Designing a minibinder against a stress-response A/B barrel protein

The surface this binder covers is an extended strand near the target's amino terminus, together with the helices beside it. The strand offers exposed backbone for hydrogen bonding and a row of nonpolar side chains. The target is a stress-response A/B barrel domain-containing protein from an Acidobacteriota bacterium.

Target sequence: MGGGERLLAVRVSALGVDRGRIDVAADARSEDLPRLVPHRHPQHRRRHGRGRDQRRRTVILHLVSFKYKKDTGVSARDDHRARLRALKDLDGVIDLKVGEDIVRSARSYDTGLMIVFRDRAALDAYQKNDRHVPIAQLGVAVSEHIVAVDFET

Starting binder, 89 residues: QPSKYSVLVEISDEDGNLVKSSVLVFKGNKITVTFSDGTVKEYINKKGPMTYESGVEKLKEIYKDEKPSVLKKILIQFRKTYRKLVLGQ

A model of the two together, with the target as the first chain:
């Protein structure tokens, strides 16, 4: 009885490879990985039909800082930041910035992520989002510490 | 030869929804796995540094609860990824 087992697809993708000096630029991703796209139609007709008589809406600011493990090399760090940047088009994301720390002090982390969410529902959906969850797992795997704060502004 | 490499394994349903995912970090004699729920487990080759063959045996252990068809797909895709990452092919 094998019909149901054909229902699952598998994708294995490479993350940046740390080969000391040589593997800084190497990216050995599998290009044969099937692309899996959820079938959905985002509702972006943000029509309220009545103009904005009350404008003070709050947004959610999601701030995350990553301190990478010592053996997480440059290519893996670059790949992590690139994957984070790819989340900018998720529904409910108003703005997204990813950057490398420029101060490099004793208290500094290595990568900063800032996301502005439309509302709390967008933040909650993001936590469970199929495109975000694997990237969050990557963050855990390559980082020594991760800290976050979420607030209305 | 890389000192450390990582792969992301994603299992999805027919509609493209993610069912589960794992990040596998290969370093030295072990594979460290971060699962979807955030738990972390280590799988160790007690005979020495991880080889392709011992890596395959650990993948069979890691994904032992998956259906054979899913495990086969993981191993096929891993072989392609290993050739590109480790062997430069």
């Amino acid at each position: 009885m094998g019909g149901g087992e054909r229902l699952l697809a598998v994708r294995v993708s490479a993350l940046g490879v740390d080969r000391g000096r040589i593997d800084v630029a190497a990216d050995a991703r599998s290009e044969d990985l099937p692309r899996l796209v959820p079938h959905r139609h985002p509702q972006h007709r943000r029509r309220h039909g009545r103009g904005r008589d009350q404008r003070r809406r709050t947004v959610i600011l999601h701030l995350v800082s990553f301190k990478y493990k010592k053996d997480t090399g440059v290519s893996a760090r670059d790949d992590h930041r690139a994957r984070l940047r790819a989340l900018k088009d998720l529904d409910g994301v108003i703005d997204l910035k990813v950057g490398e720390d420029i101060v490099r002090s004793a208290r500094s982390y290595d990568t900063g992520l800032m996301i502005v969410f439309r509302d709390r529902a967008a933040l909650d959906a993001y936590q469970k989002n199929d495109r975000h969850v694997p990237i969050a797992q990557l963050g855990v795997a390559v980082s020594e510490h991760i800290v976050a704060v979420d607030f209305e502004t | 030869q890389p000192s450390k490499y990582s792969v992301l394994v994603e299992i999805s349903d027919e509609d493209g929804n993610l069912v589960k995912s794992s990040v596998l970090v290969f370093k030295g004699n072990k594979i460290t796995v971060t699962f979807s729920d955030g738990t972390v487990k280590e799988y160790i080759n007690k005979k020495g540094p991880m080889t392709y063959e011992s890596g395959v045996e650990k993948l069979k252990e890691i994904y032992k609860d998956e259906k054979p068809s899913v495990l086969k797909k993981i191993l096929i895709q891993f072989r392609k990824t290993y050739r590109k990452l480790v062997l430069g092919q």

All structures and binding outcomes here are computed predictions, not measurements.

At the start, the binder's first strand pairs with the target strand, its second helix covers that strand's side chains, and its second and third strands reach a target helix. Each variant makes one or more replacements in the reference, meaning the best binder so far.

Would ordering Val7 to Ala give a better binder than the starting design?

Prediction: No, a far worse binder. Val7, in the binder's first strand, rests against target Val12, and with alanine no reliable bound arrangement emerges. Alanine is probably too small to maintain this nonpolar packing.

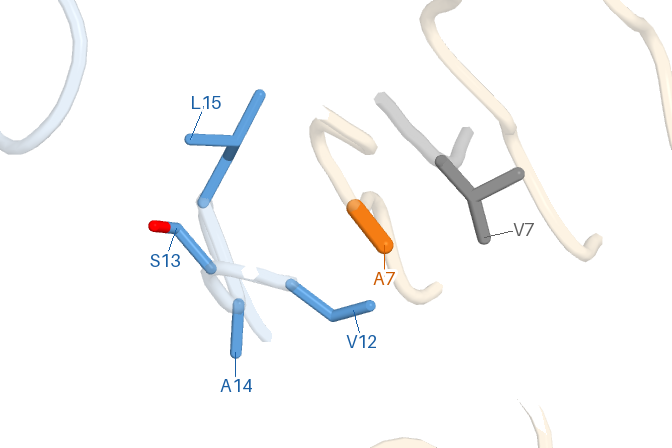
Val7 to Ala near target Val12, Ser13, Ala14 and Leu15, with the old side chain gray, the new one orange and target residues blue. Only one of the repeated predictions is pictured each time, with dashes for its possible hydrogen bonds; a bond that most other predictions lack is treated as absent in the text.

Does combining Glu10 to Gln with Phe78 to Ile sacrifice predicted binding strength?

Prediction: No, predicted strength improves, and this variant becomes the reference. Position 10, in the first strand, loses its charge but keeps its backbone pairing with target Arg11. In the second helix, Ile78 packs against target Val12, which phenylalanine only grazes.

The binder also shifts. Its Ser6 gains a backbone bond to target Gly16 and its Leu18 engages target Ser75, while its Lys4 leaves target Asp71 and its Ser6 stops packing against target Leu15. Isoleucine may fit the valine better, but neither replacement can be credited alone.

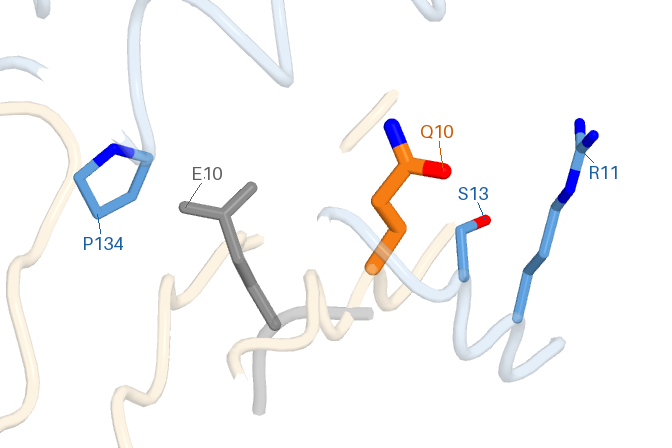
Glu10 to Gln, with target Arg11, Ser13 and Pro134.

How does predicted affinity change with Thr81 to Ile?

Prediction: Predicted affinity holds about steady, so the reference keeps Thr81. This second-helix threonine touches target Ala14, and isoleucine reaches target Val12 and Ser13 as well. However, packing is lost between binder Gln77 and target Val10, and between binder Leu85 and target Ala14. The gains and losses plausibly cancel.

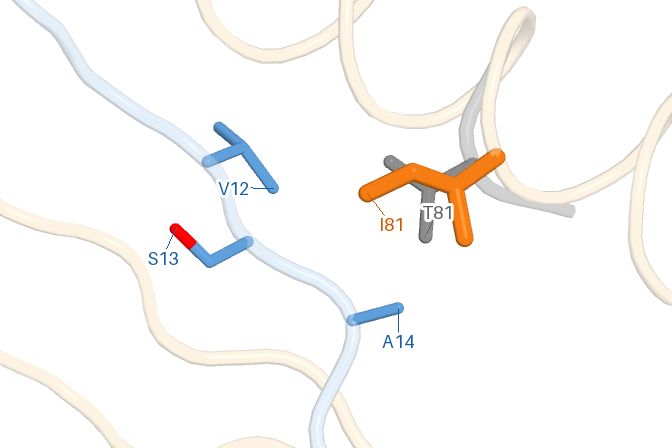
Thr81 to Ile, with target Val12, Ser13 and Ala14.

Would Leu18 to Phe give a better binder than the reference?

Prediction: No, a much worse one. Leu18, in a binder loop, lies against target Ser75 and Asp79 and hydrogen bonds to Ser75 through its backbone. Phenylalanine adds contact with target Ala76 but loses that bond. Binder Ser36 also loses its bond to target Asp79, and binder Gln77 lets go of target Val10. The ring may fit this site less well than leucine, disturbing contacts beyond it.

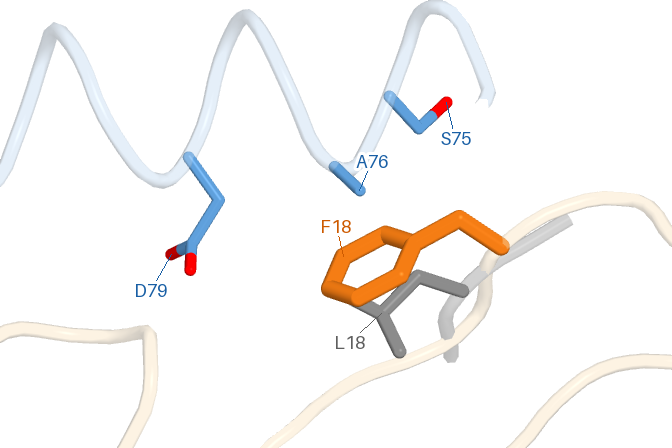
Leu18 to Phe, with target Ser75, Ala76 and Asp79.

Does Tyr5 to Ser sacrifice predicted binding strength?

Prediction: Yes, a great deal of predicted strength is lost. Tyr5, in the first strand, leans on target Val17, and the serine variant cannot be placed on the target with confidence. A small polar side chain probably cannot replace the packing that tyrosine supplies.

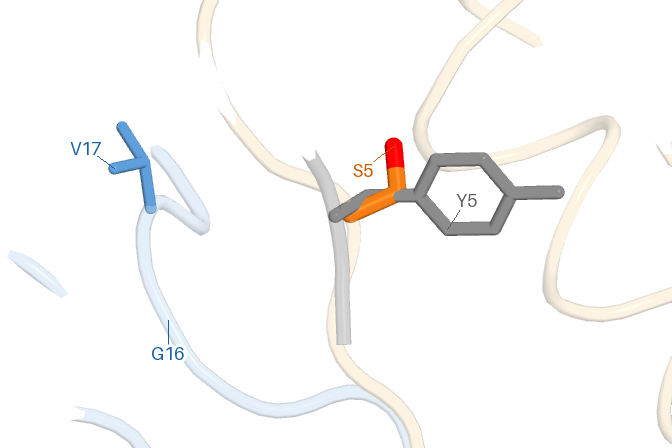
Tyr5 to Ser, with target Gly16 and Val17.

What happens to predicted affinity with Tyr5 to Phe plus Leu18 to Thr?

Prediction: Predicted affinity falls sharply. Phe5 only brushes target Gly16 instead of packing against Val17, and Thr18 has no lasting contact in place of leucine's hold on target Ser75 and Asp79. The binder shifts, gaining contact between its Val7 and target Ser13 but losing links to target Asp18 and Pro134. Both sites lose contacts, so the blame cannot be divided.

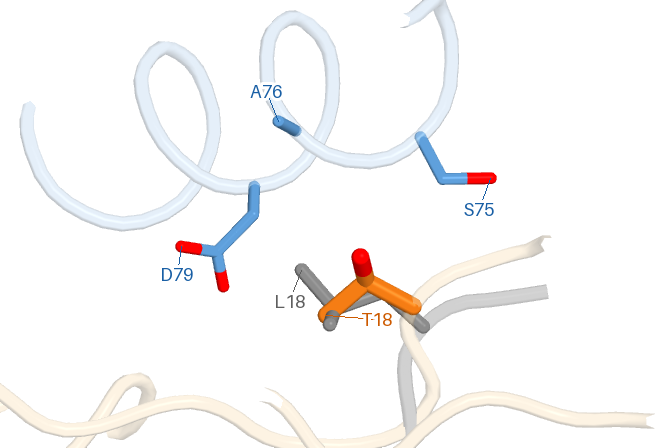
Leu18 to Thr near target Ser75, Ala76 and Asp79, with the old binder laid onto the new pose.

Would ordering Ser6 to Ile with Leu8 to Ile give a better binder?

Prediction: No, a far worse binder. In the first strand, Ser6 pairs with the backbone of target Leu15 and Gly16 and hydrogen bonds to target Gln137. Ile6 keeps only the Leu15 pairing and presses against target Val17, Val133 and Gln137. Position 8 stays paired with target Ser13, but its packing moves from target Leu15 to Leu138 and Ala141.

The binder shifts, and its Ser3 and Lys4 lose their pairing with target Asp18. The new nonpolar contacts apparently do not make up for the disturbed strand pairing.

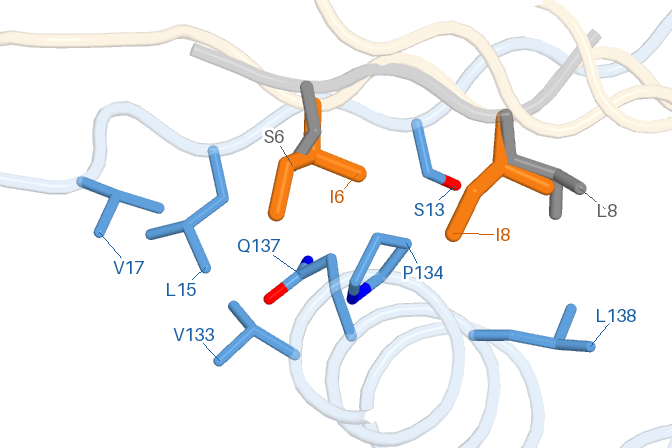
Ser6 to Ile and Leu8 to Ile, with target residues including Leu15, Val17, Gln137 and Leu138.

Does Gln10 to Ile cost predicted binding strength?

Prediction: Yes, predicted strength drops steeply. Gln10 pairs with target Arg11 through the backbone, and the isoleucine variant yields no dependable complex. That contact does not explain the loss, since isoleucine has the same backbone groups. A flexible polar side chain may better suit the neighborhood of an arginine.

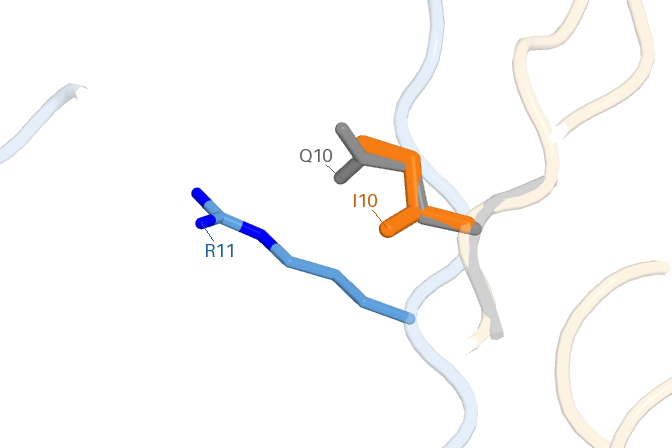
Gln10 to Ile beside target Arg11, with the variant laid onto the earlier design's pose.

How does predicted affinity respond to Ser6 to Ile alone?

Prediction: Predicted affinity falls a long way. Where Ser6 bonds to target Leu15, Gly16 and Gln137, the variant has no trustworthy placement. This replacement is therefore damaging even with binder Leu8 intact, probably because it exchanges a small hydrogen-bonding side chain for a branched nonpolar one.

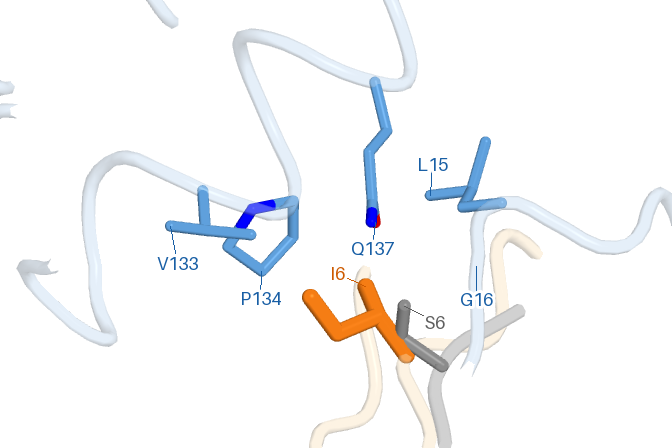
Ser6 to Ile near target Leu15, Gly16 and Gln137, with the variant laid onto the earlier design's pose.

Would Asp37 to Gly improve on the reference?

Prediction: No, it gives a worse binder. Either residue in this binder loop only skims target Ala86, so the contacts do not explain the decline. Glycine may make the loop too flexible.

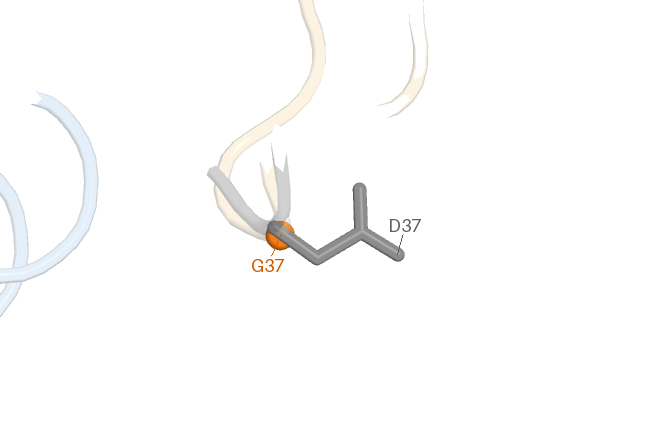
Asp37 to Gly, with no target residue close enough to be drawn.

Does Ser21 to Tyr together with Val23 to Gln sacrifice predicted binding strength?

Prediction: Yes, the predicted loss is large. In the binder's second strand, Ser21 hydrogen bonds to target Asp79 and Arg83, while Val23 nestles against target Leu15, Arg83 and Pro134. The variant finds no convincing bound position. Tyrosine may crowd the polar site, or glutamine may suit the largely nonpolar one poorly, but the effects are not separated.

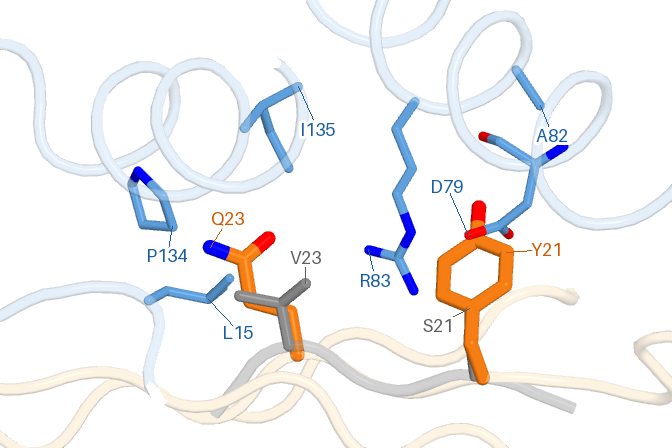
Ser21 to Tyr and Val23 to Gln near target Leu15, Asp79, Arg83 and Pro134, with the variant laid onto the earlier design's pose.

What change in predicted affinity follows Ser6 to Val?

Prediction: Predicted affinity falls sharply. Serine's bonds to target Leu15, Gly16 and Gln137 give way to an uncertain arrangement. Valine is smaller than isoleucine, but it too branches next to the backbone and lacks a hydroxyl, and either feature could explain why both fare badly.

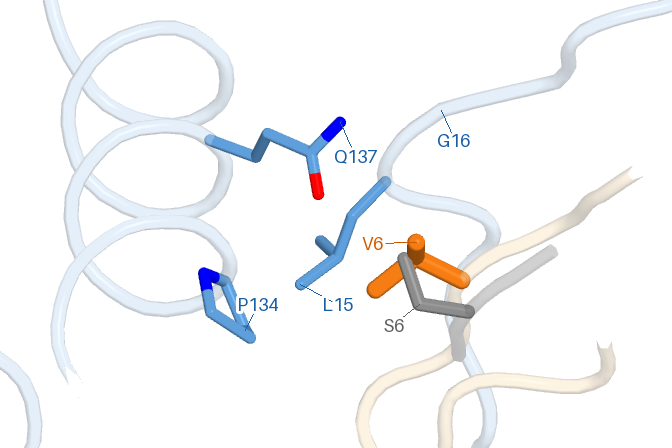
Ser6 to Val, with target Leu15, Gly16, Pro134 and Gln137.

Would ordering Lys4 to Leu give a better binder?

Prediction: No, a worse binder. Lys4, early in the first strand, pairs with the backbone of target Asp18 and forms a salt bridge with target Asp130. Leucine keeps the pairing and rests against Asp18, but cannot form the bridge. A positive side chain seems better suited to these acidic neighbors.

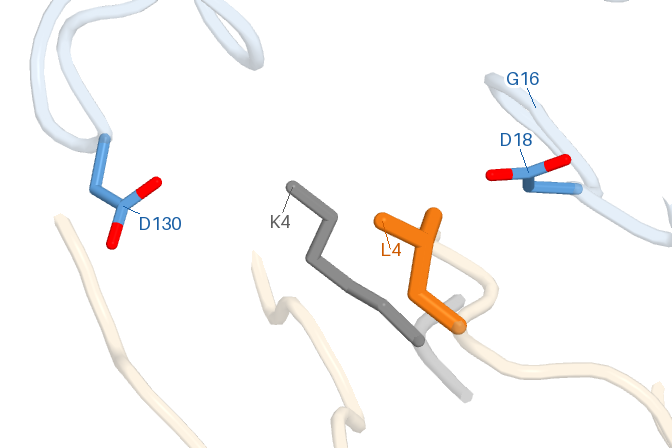
Lys4 to Leu, with target Gly16, Asp18 and Asp130.

Does Lys4 to Leu combined with Val86 to Trp give up predicted binding strength?

Prediction: Yes, predicted strength declines. Leu4 again trades the salt bridge to target Asp130 for packing against target Asp18. In the second helix, Val86 scarcely reaches target Arg19, and tryptophan makes no consistent target contact. Its bulk appears to offer nothing that offsets the loss of lysine.

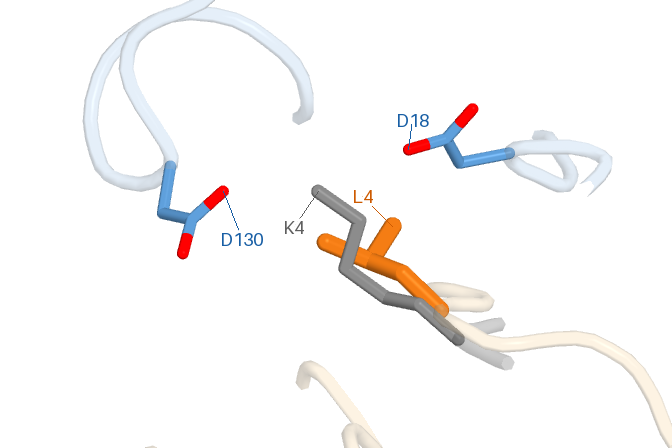
Lys4 to Leu, with target Asp18 and Asp130.

How does predicted affinity change with Gln10 to Tyr and Ile11 to Lys?

Prediction: Predicted affinity falls steeply. In the reference, Gln10 pairs with target Arg11 and its strand neighbor Ile11 packs against target Leu8, whereas the variant has no reliable fit. A charge beside leucine may be unfavorable, and so may the loss of glutamine's flexible polar side chain. Either replacement could be responsible.

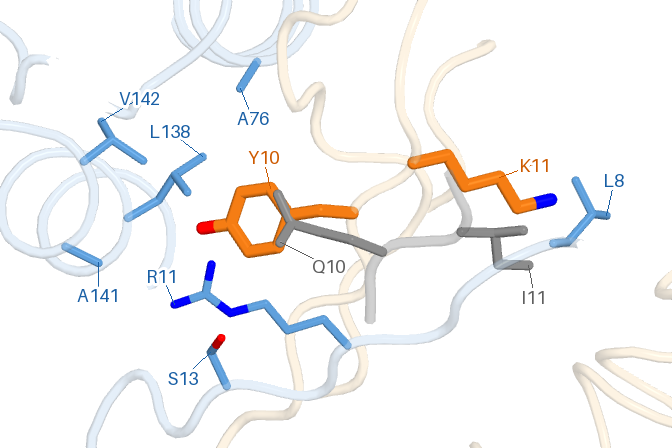
Gln10 to Tyr and Ile11 to Lys near target Leu8, Arg11 and Ser13, with the variant laid onto the earlier design's pose.

Would Val23 to Ile give a better binder than the reference?

Prediction: Yes, a far better binder, which becomes the reference. Ile23 keeps valine's contacts from the second strand to target Leu15, Arg83 and Pro134, and also reaches target Leu138. Its extra carbon probably fills spare nonpolar space where the target's strand and helices meet, without displacing other contacts.

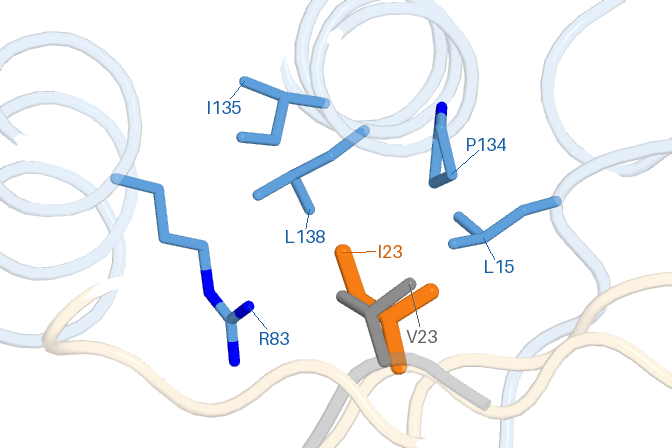
Val23 to Ile, with target Leu15, Arg83, Pro134, Ile135 and Leu138.

Does Thr34 to Asn sacrifice predicted binding strength?

Prediction: No, predicted strength improves, and Asn34 is carried into the reference. In the binder's third strand, both residues hydrogen bond to target Arg83 through the backbone. The unchanged contact leaves the gain unexplained.

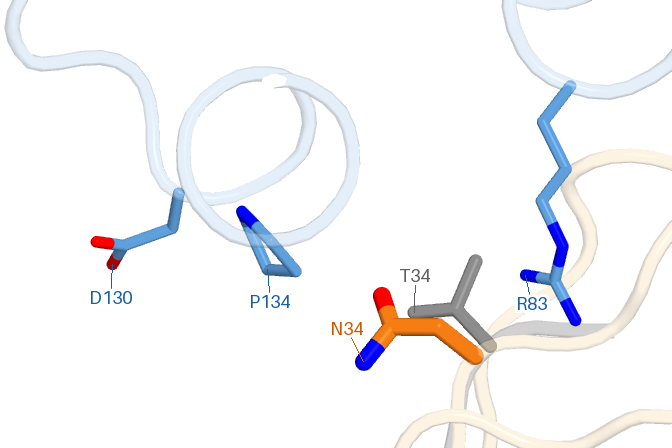
Thr34 to Asn, with target Arg83, Asp130 and Pro134.

What happens to predicted affinity with Lys4 to Leu plus Ser6 to Ile?

Prediction: Predicted affinity falls greatly. In this reference, Lys4 pairs with and packs against target Asp18, while Leu4 does both with target Val17. Ile6 stays paired with target Leu15 but exchanges serine's bonds to target Gly16 and Gln137 for packing against Val17 and Gln137. Binder Ser3 also moves from target Asp18 to Val17, which binder Tyr5 no longer covers. The end of the strand appears to slip out of register.

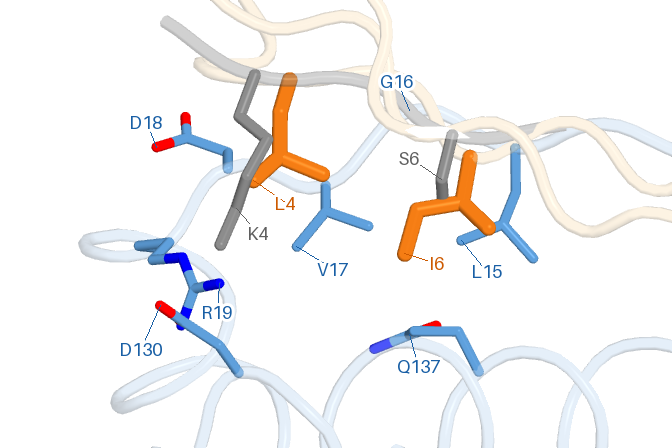
Ser6 to Ile and Lys4 to Leu, with target residues including Gly16, Val17, Asp18 and Gln137.

The best design overall carries Glu10 to Gln, Val23 to Ile, Thr34 to Asn and Phe78 to Ile. It is predicted to bind far better than the start, and its interface is modelled with confidence.

Final binder: QPSKYSVLVQISDEDGNLVKSSILVFKGNKITVNFSDGTVKEYINKKGPMTYESGVEKLKEIYKDEKPSVLKKILIQIRKTYRKLVLGQ

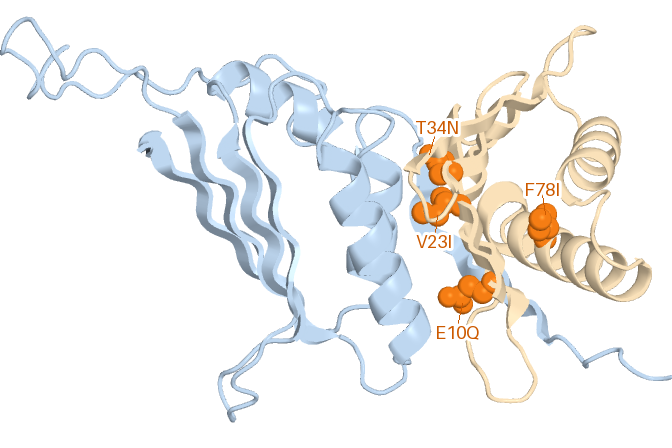
The whole final complex, with the target pale blue, the binder pale orange and side chains that differ from the start as orange spheres.

The predictions favor a binder whose first strand, from Ser3 to Ser12, stays paired in register with the target strand from Asp18 back to Ala9. Along the binder strand they favor lysine at 4 near target aspartates, tyrosine at 5 against target Val17, a small hydrogen-bonding serine at 6 by target Gln137, valine at 7 against target Val12, and a flexible polar residue at 10. In the best model, binder Ile11 and second-helix residues, including Ile78, cover the target's nonpolar row of Leu8, Val10, Val12 and Ala14.

Toward the target helices, the predictions favor binder Leu18 against target Ser75 and Asp79, binder Asn34 by target Arg83, and above all binder Ile23 among target Leu15, Pro134 and Leu138. Binder Ser21 and Ser36 supply small polar partners for target Asp79. The predictions disfavor branched nonpolar residues at binder positions 6 and 10, shrinking 5 or 7, leucine at 4, phenylalanine at 18 and glycine at 37. Added bulk is favored where it extends nonpolar packing while leaving the existing hydrogen bonds in place.